Tuning a nanobody against a HicB-like antitoxin

The target is a Lachnospiraceae protein containing a HicB-like antitoxin domain, and the sequence used here may be just one domain of it. The binder is a nanobody of 119 residues.

Target sequence: MTYYYPAVITKKEKGGYRVDVIDLESCYGEGADLEDALENARYAGVNWLLAESEDQADFPMQTHLDDIRLKPGQKATMLAFLMPREGWEE

Starting nanobody: QVQLQESGGGLVQSGGSLRLSCAASRNISNFYVTGWYRQAPGNQRELVASIYSTGRTRYVDSVKGRFTISRDIAENTVYLQMNSLNPEDTAVYYCKGFLQEGFLLEEYWGKGTQVTVSS

Modelled complex:
């Protein structure tokens, strides 16, 4: 299953990037360049969703982009989270 | 570098209609989503209506049935048709778009256009 969530990209003042997956509490990635920050955010998001799935079937609702307000210098993207099927462990 | 320019605001009597236009300096097919927002004095800016690159639309409940968002790709313009206006619709109306550059989305706002609905 693939789940999509918006992410907010912040370029840090002293260099590097932070990518926050705004619908997943405390879920983010950082890196010296954007590609590393995105990869780390994807990894964090997959782990976040796996941990959540152990206790319940429902994942957070996706925030619509038109409800998002970016701060100056921020950008957005839609991140895809490829999840393994949980049914084989049940 | 990217510009969104609103037009069509003005003074209208209650029950009247206005059509707002948002002209983009870039091809509007490059916008993931474009929308209309409004801000009345003392209030936060709120979503009114939006249109996605797929053609899907969203509306806030207070304008459903009265307002229609649409686009003309050939004219690079997004429209908001506002019918059955009432004084509560009085606000500055802003156009906003998320411009798609590869996998990144950048937020751009217009300067706003005043809509005033008299009783």
């Amino acid at each position: 299953m693939t789940y999509y969530y918006p992410a907010v990209i912040t370029k840090k003042e002293k260099g590097g990037y932070r990518v926050d997956v705004i619908d997943l509490e405390s879920c983010y990635g950082e890196g010296a360049d954007l590609e590393d920050a995105l990869e780390n955010a994807r990894y964090a998001g997959v782990n976040w969703l796996l941990a959540e799935s152990e206790d319940q079937a429902d994942f957070p609702m996706q925030t619509h982009l038109d409800d998002i307000r970016l701060k100056p210098g921020q950008k957005a993207t839609m991140l895809a989270f490829l999840m393994p099927r949980e049914g084989w462990e049940e | 570098q990217v510009q969104l320019q609103e037009s069509g605001g003005g003074l209208v009597q209650s029950g009247g209609s206005l059509r707002l236009s948002c002209a983009a300096s870039r091809n509007i097919s490059n916008f993931y989503v474009t929308g209309w927002y409004r801000q009345a004095p003392g209030n936060q800016r709120e979503l009114v209506a939006s249109i996605y690159s797929t053609g899907r639309t969203r509306y806030v409940d207070s304008v459903k049935g009265r307002f229609t968002i649409s686009r003309d790709i050939a004219e690079n313009t997004v429209y908001l048709q506002m019918n059955s206006l009432n004084p509560e619709d009085t606000a500055v109306y802003y156009c906003k778009g998320f411009l798609q550059e590869g996998f990144l989305l950048e937020e751009y706002w217009g300067k706003g256009t005043q809509v005033t609905v008299s009783s």

Residues are numbered sequentially along each chain, not by an antibody scheme. Every structure here is a model, and every outcome comes from a predicted interface rather than a measured affinity.

The site centers on the target's stretch from H64 to L70 and the strand carrying A76 and T77, with the helical residue L34 nearby. The nanobody's Y37, S50, Y52 and R58 gather around the acidic target residue D66, while its CDR3 loop meets the strand and several target leucines. Each round makes one or more replacements in the template, meaning the best design so far, and is judged against it.

Round 1. R58F is computed to be strongly unfavorable. In the template, this CDR2 arginine rests against target H64 and forms salt bridges with target D66 and D67. Phenylalanine keeps some bulk but has no charge to offer the two aspartates. The variant cannot be placed on the target with confidence, so the lost salt bridges are an inferred cause.

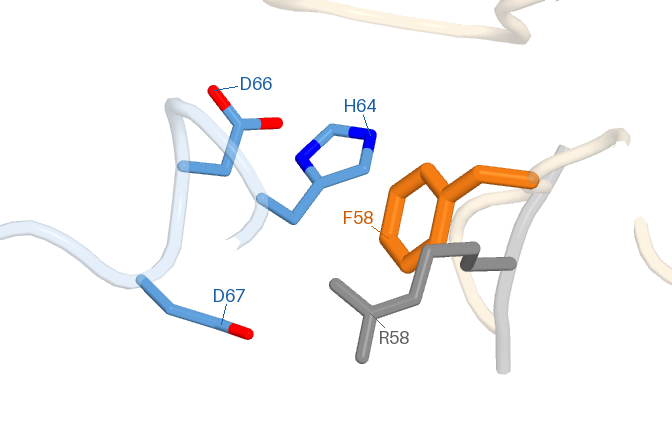
R58F beside target H64, D66 and D67, with the old side chain in gray, the new one in orange and target residues in blue. Here and below, any dashes link polar atoms that lie close in one sampled model; the discussion ignores those that don't recur across predictions.

Round 2. With F98M, the modelled interaction gets much weaker. F98, in CDR3, lies against target L65 and L70. Methionine is also hydrophobic, but it is flexible and may not fill the space between two leucines as a flat ring does. No reliable pose emerges to check that idea.

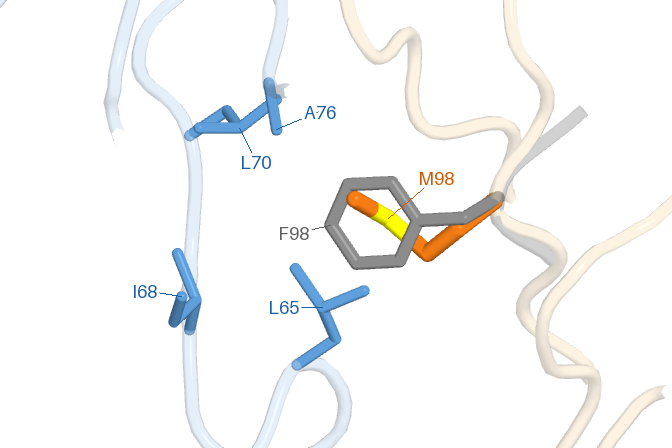
F98M laid onto the template's pose, near target L65, I68 and L70.

Round 3. R58Y is predicted to destabilize the complex severely, and the binding pose becomes uncertain. Tyrosine has a hydroxyl that could in principle hydrogen bond to target D66 or D67, but it cannot form arginine's salt bridges. Both aromatic replacements fare alike, which suggests that this acidic patch needs the positive charge or the long reach of R58.

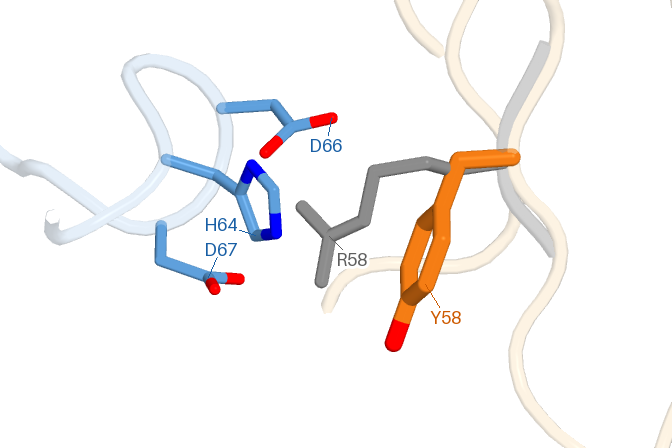
R58Y overlaid on the template's pose, with target H64, D66 and D67.

Round 4. Under T34V + F103G + E106K, the modelled interface deteriorates sharply. The nanobody's T34, in CDR1, has no steady target contact. In CDR3, F103 leans on target L34 and L38 and hydrogen bonds through its backbone to target T77, while E106 only grazes target K75. Glycine removes the ring, and lysine may put one positive charge near another. With three changes and no dependable pose, none can be singled out.

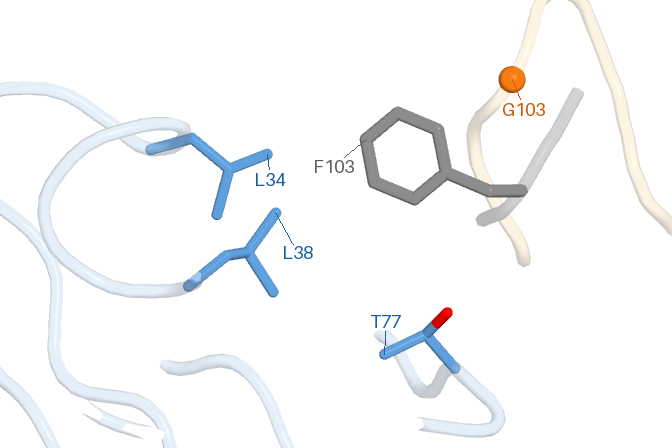
F103G set onto the template's pose, near target L34, L38 and T77.

Round 5. Y32F + S50L + E106G makes the modelled interaction far weaker, leaving no trustworthy placement. Y32, in CDR1, touches target L65, a contact that phenylalanine could plausibly keep. S50, in CDR2, hydrogen bonds to target D66, and leucine would put a bulkier, nonpolar group beside that carboxylate. This is a reasonable suspect, but the glycine at 106 could also loosen CDR3, and the effects are not separated.

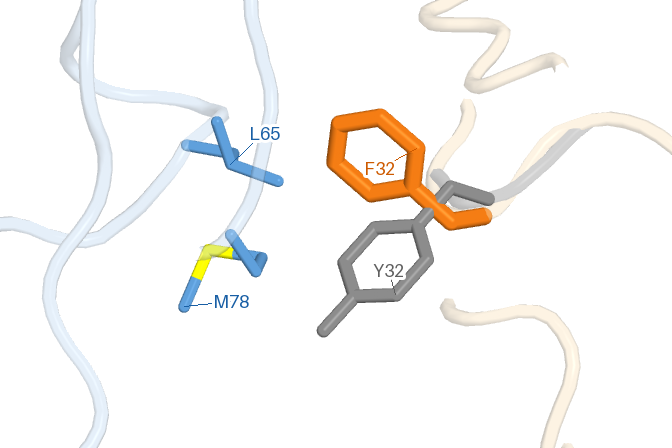
Y32F shown on the template's pose, with target L65 and M78.

Round 6. The computed effect of E107Y is highly unfavorable. This CDR3 glutamate sits against target L70 and hydrogen bonds to its backbone. A carboxylate is a good acceptor for a backbone NH, and a tyrosine ring is unlikely to put its oxygen in the same spot. The variant's own contacts are unknown because its pose is unresolved.

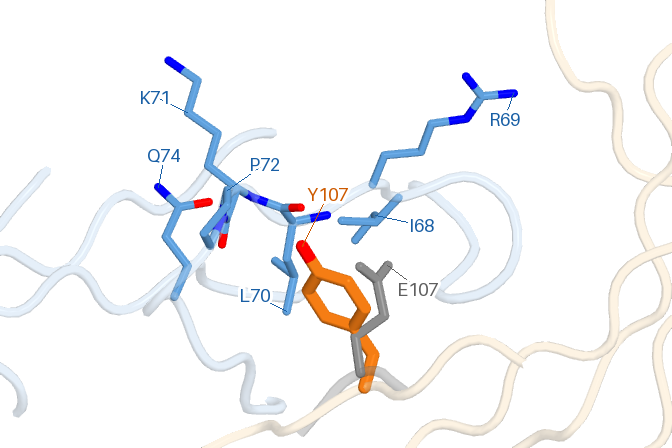
E107Y laid onto the template's pose, near target R69, L70 and K71.

Round 7. L105K is predicted to be strongly destabilizing, and the model settles on no clear arrangement. L105, in CDR3, nestles against target L65 and A76, and its backbone pairs with that of A76. Lysine could still make a backbone bond, but it brings a charge into a nonpolar spot and gives up leucine's shape. Either could account for the loss.

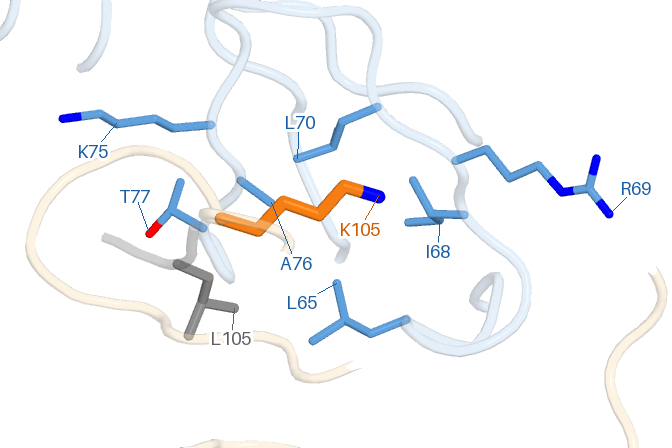
L105K overlaid on the template's pose, with target L65, A76 and T77.

Round 8. The modelled interface deteriorates badly with Y52L. The CDR2 tyrosine both lies against target D66 and hydrogen bonds to it. Leucine has neither the ring nor the hydroxyl, so the aspartate would lose one of its polar partners. That probably contributes, though there is no credible pose to inspect.

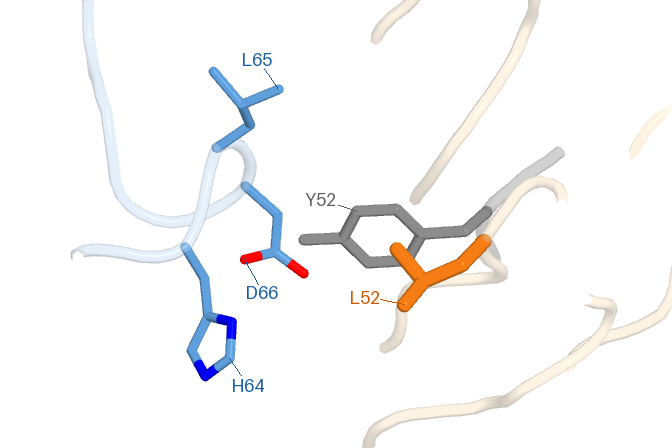
Y52L set onto the template's pose, near target H64, L65 and D66.

Round 9. Together, S50A + Y52W + L105F are computed to be very unfavorable. The first two remove hydroxyls from residues that hydrogen bond to target D66. The third puts a larger ring where leucine meets target L65 and A76. Lost hydrogen bonds and crowding are both plausible, and the uncertain pose gives no way to choose between them.

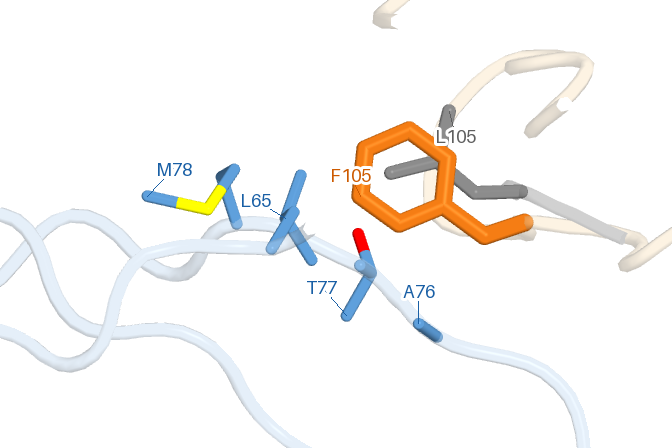
L105F shown on the template's pose, with target L65, A76 and M78.

Round 10. Y32E + F98V + F103M is predicted to destabilize the complex greatly. All three remove aromatic rings from target leucines: Y32 from L65, F98 from L65 and L70, and F103 from L34 and L38. The variant has no convincing placement. Round 2 shows that changing F98 can be enough for such a loss, so this result says little about the other two positions.

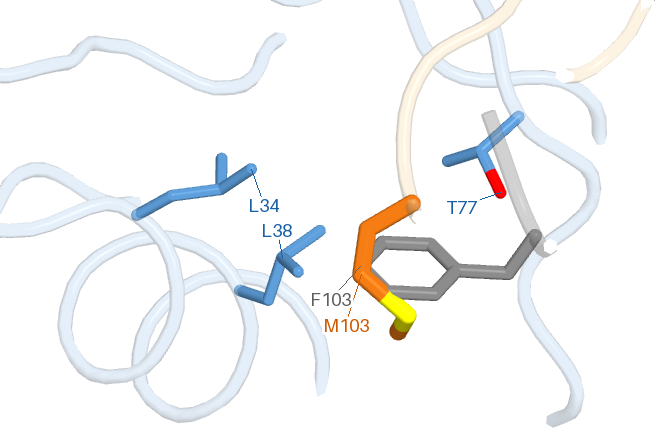
F103M laid onto the template's pose, near target L34, L38 and T77.

Round 11. With Q100E, the modelled interaction gets stronger. Neither the glutamine nor the glutamate at this CDR3 position makes a steady target contact, so the contacts do not explain the gain. The new negative charge might influence the loop's shape or act at a distance. Q100E is carried forward into the template.

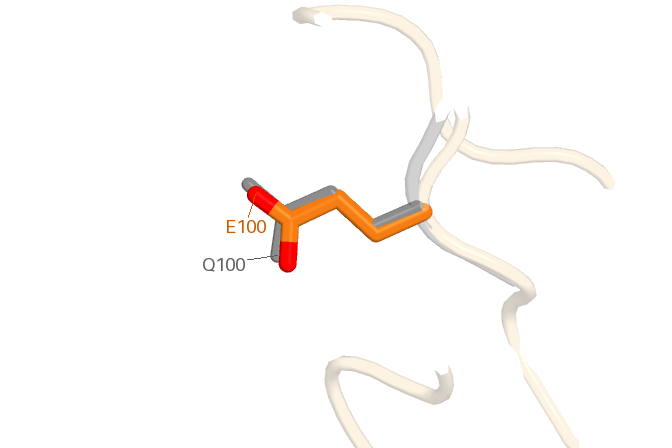
Q100E, with no target residue close enough to be drawn.

Round 12. F31Y is computed to be heavily unfavorable, and confidence in the pose is lost. The replacement adds only a hydroxyl to a CDR1 residue with no regular hold on the target. The contacts offer no explanation, although an effect on the nanobody's own loops is possible.

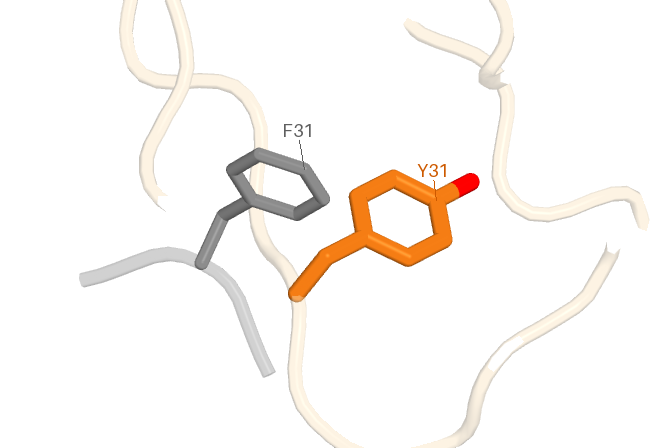
F31Y overlaid on the template's pose, with no target residue near enough to be drawn.

Round 13. The modelled interface improves with T34V + R56S + F103G. Nanobody positions 34 and 56, in CDR1 and CDR2, have no steady target contact before or after. G103 gives up the ring's contacts with target L34 and L38 but keeps the backbone hydrogen bond to target T77, and its flexibility may help the loop settle along the strand. This round cannot divide the credit, and all three replacements join the template. Two of them also appear in round 4, so the opposite result there presumably reflects E106K, the absence of Q100E and R56S, or some combination.

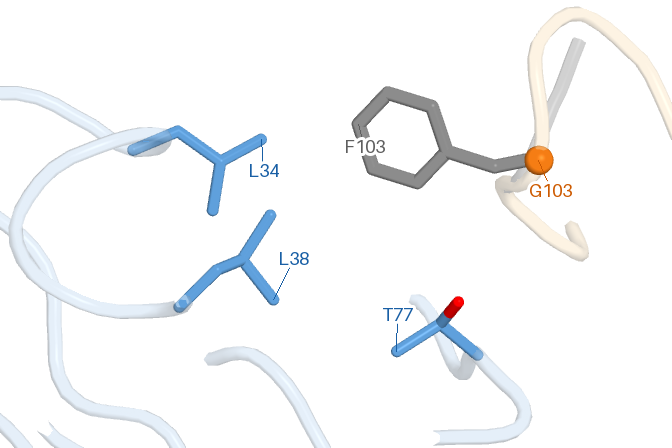
F103G near target L34, L38 and T77.

Round 14. T54D leaves the modelled interaction essentially unchanged. This CDR2 position does not engage the target as either threonine or aspartate, which fits its tolerance of a new charge. The template keeps T54.

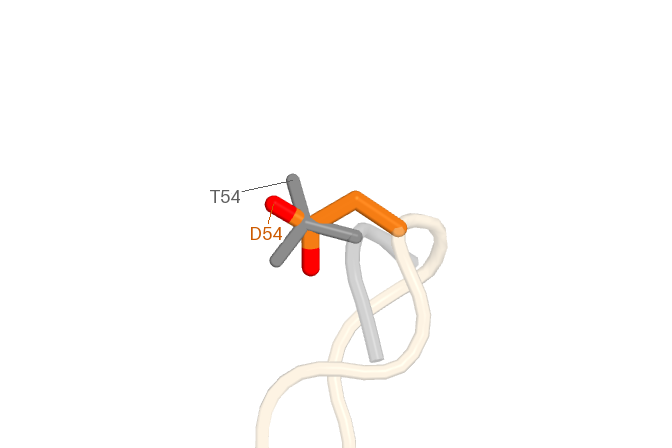
T54D, with no target residue within drawing range.

Round 15. N30S is computed to be about neutral. One small polar side chain replaces another in CDR1, and neither has a lasting contact with the target. The template retains N30.

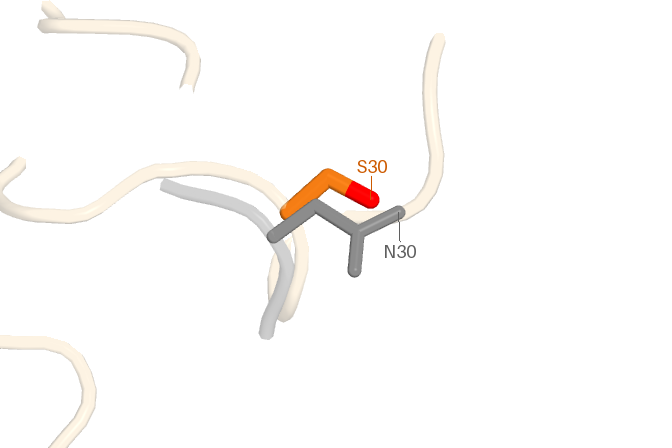
N30S, with no target residue close enough to be shown.

Round 16. For E107I, the prediction is a large destabilization with no dependable pose. Isoleucine might seem a good neighbor for target L70, but its side chain cannot reproduce glutamate's hydrogen bond to that residue's backbone. Taken with E107Y, this suggests that a well-placed acceptor matters more here than hydrophobic surface.

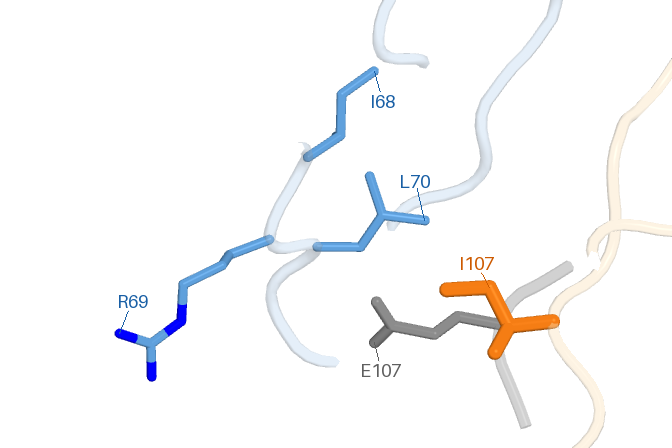
E107I beside target I68, R69 and L70.

Round 17. G103F makes the modelled interface deteriorate steeply. It restores the original phenylalanine where glycine holds target T77 through the backbone alone, and the pose becomes unreliable. As a single change, it shows that glycine matters in the current template, perhaps by allowing a loop shape that a ring would obstruct. Yet phenylalanine is accommodated in the earlier templates, so the preference appears to depend on V34, S56 or both. G103 stays.

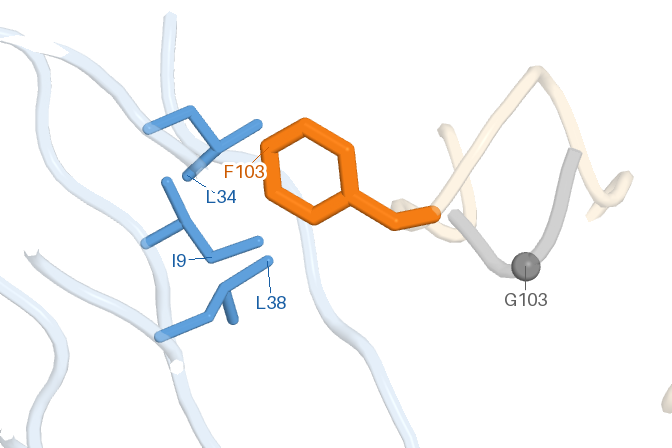
G103F set onto the template's pose, near target I9, L34 and L38.

Round 18. The modelled interaction becomes much weaker with L105V, and its geometry is left in doubt. Valine is still nonpolar, but it is shorter and branches closer to the backbone, so it may fall short of the contact leucine makes with target L65 and A76. Alongside L105K, this points to a need for the right shape as well as hydrophobicity.

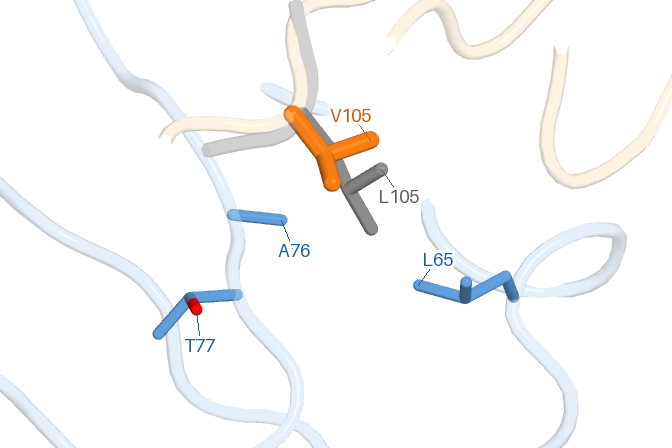
L105V shown on the template's pose, with target L65, A76 and T77.

Round 19. F98I is computed to be deeply unfavorable, again without a well-defined pose. Isoleucine offers target L65 and L70 a smaller, branched surface in place of a ring. Methionine fares similarly, as does valine in a combination, so the broad face of phenylalanine seems to be what suits these leucines.

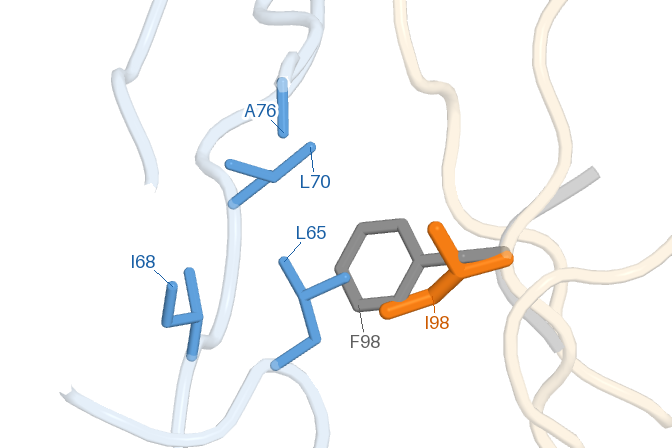
F98I laid onto the template's pose, near target L65, I68 and L70.

The best design overall comes from round 13 and carries T34V + R56S + Q100E + F103G. Its predicted interface is far better than the starting one, though the model is only moderately confident in it.

Final nanobody: QVQLQESGGGLVQSGGSLRLSCAASRNISNFYVVGWYRQAPGNQRELVASIYSTGSTRYVDSVKGRFTISRDIAENTVYLQMNSLNPEDTAVYYCKGFLEEGGLLEEYWGKGTQVTVSS

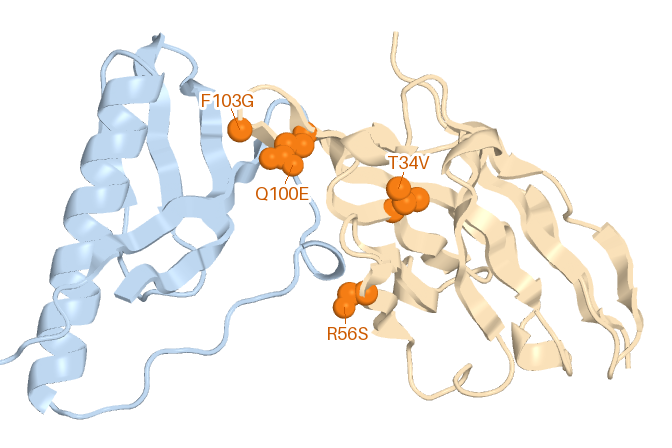
The final complex, with the target in pale blue, the nanobody in pale orange and the side chains that differ from the start as orange spheres.

So what does this target want from a binder? Around its D66 and D67, the predictions favor a positive charge backed by hydrogen bond donors. The nanobody's R58 supplies the salt bridges, S50 and Y52 bond to D66, and Y37 bonds to its backbone. R58 and Y52 are supported by single replacements, whereas S50 changes only in combinations.

Around target L65, L70 and A76, the predictions favor closely fitted nonpolar side chains, namely an aromatic ring at nanobody position 98 and leucine at 105. The target's backbone also offers anchors: the nanobody's E107 bonds to L70, K96 to I68, L105 to A76 and G103 to T77. Position 107 appears to need an acceptor, and 103 does best as glycine in the final sequence. In the final model, nanobody Y32 also touches target M78, and the framework brings W109 against target R69 and R45 near that same like charge, though neither framework residue is tested.

The predictions argue against aromatic residues at 58, removing the polar partners of target D66 or the L70 backbone, and assuming that one hydrophobic side chain can stand in for another. The modelled gains come with the main contacts left intact, through changes away from the target and a glycine in CDR3. Even so, F31Y shows that a position without target contact is not automatically safe to change.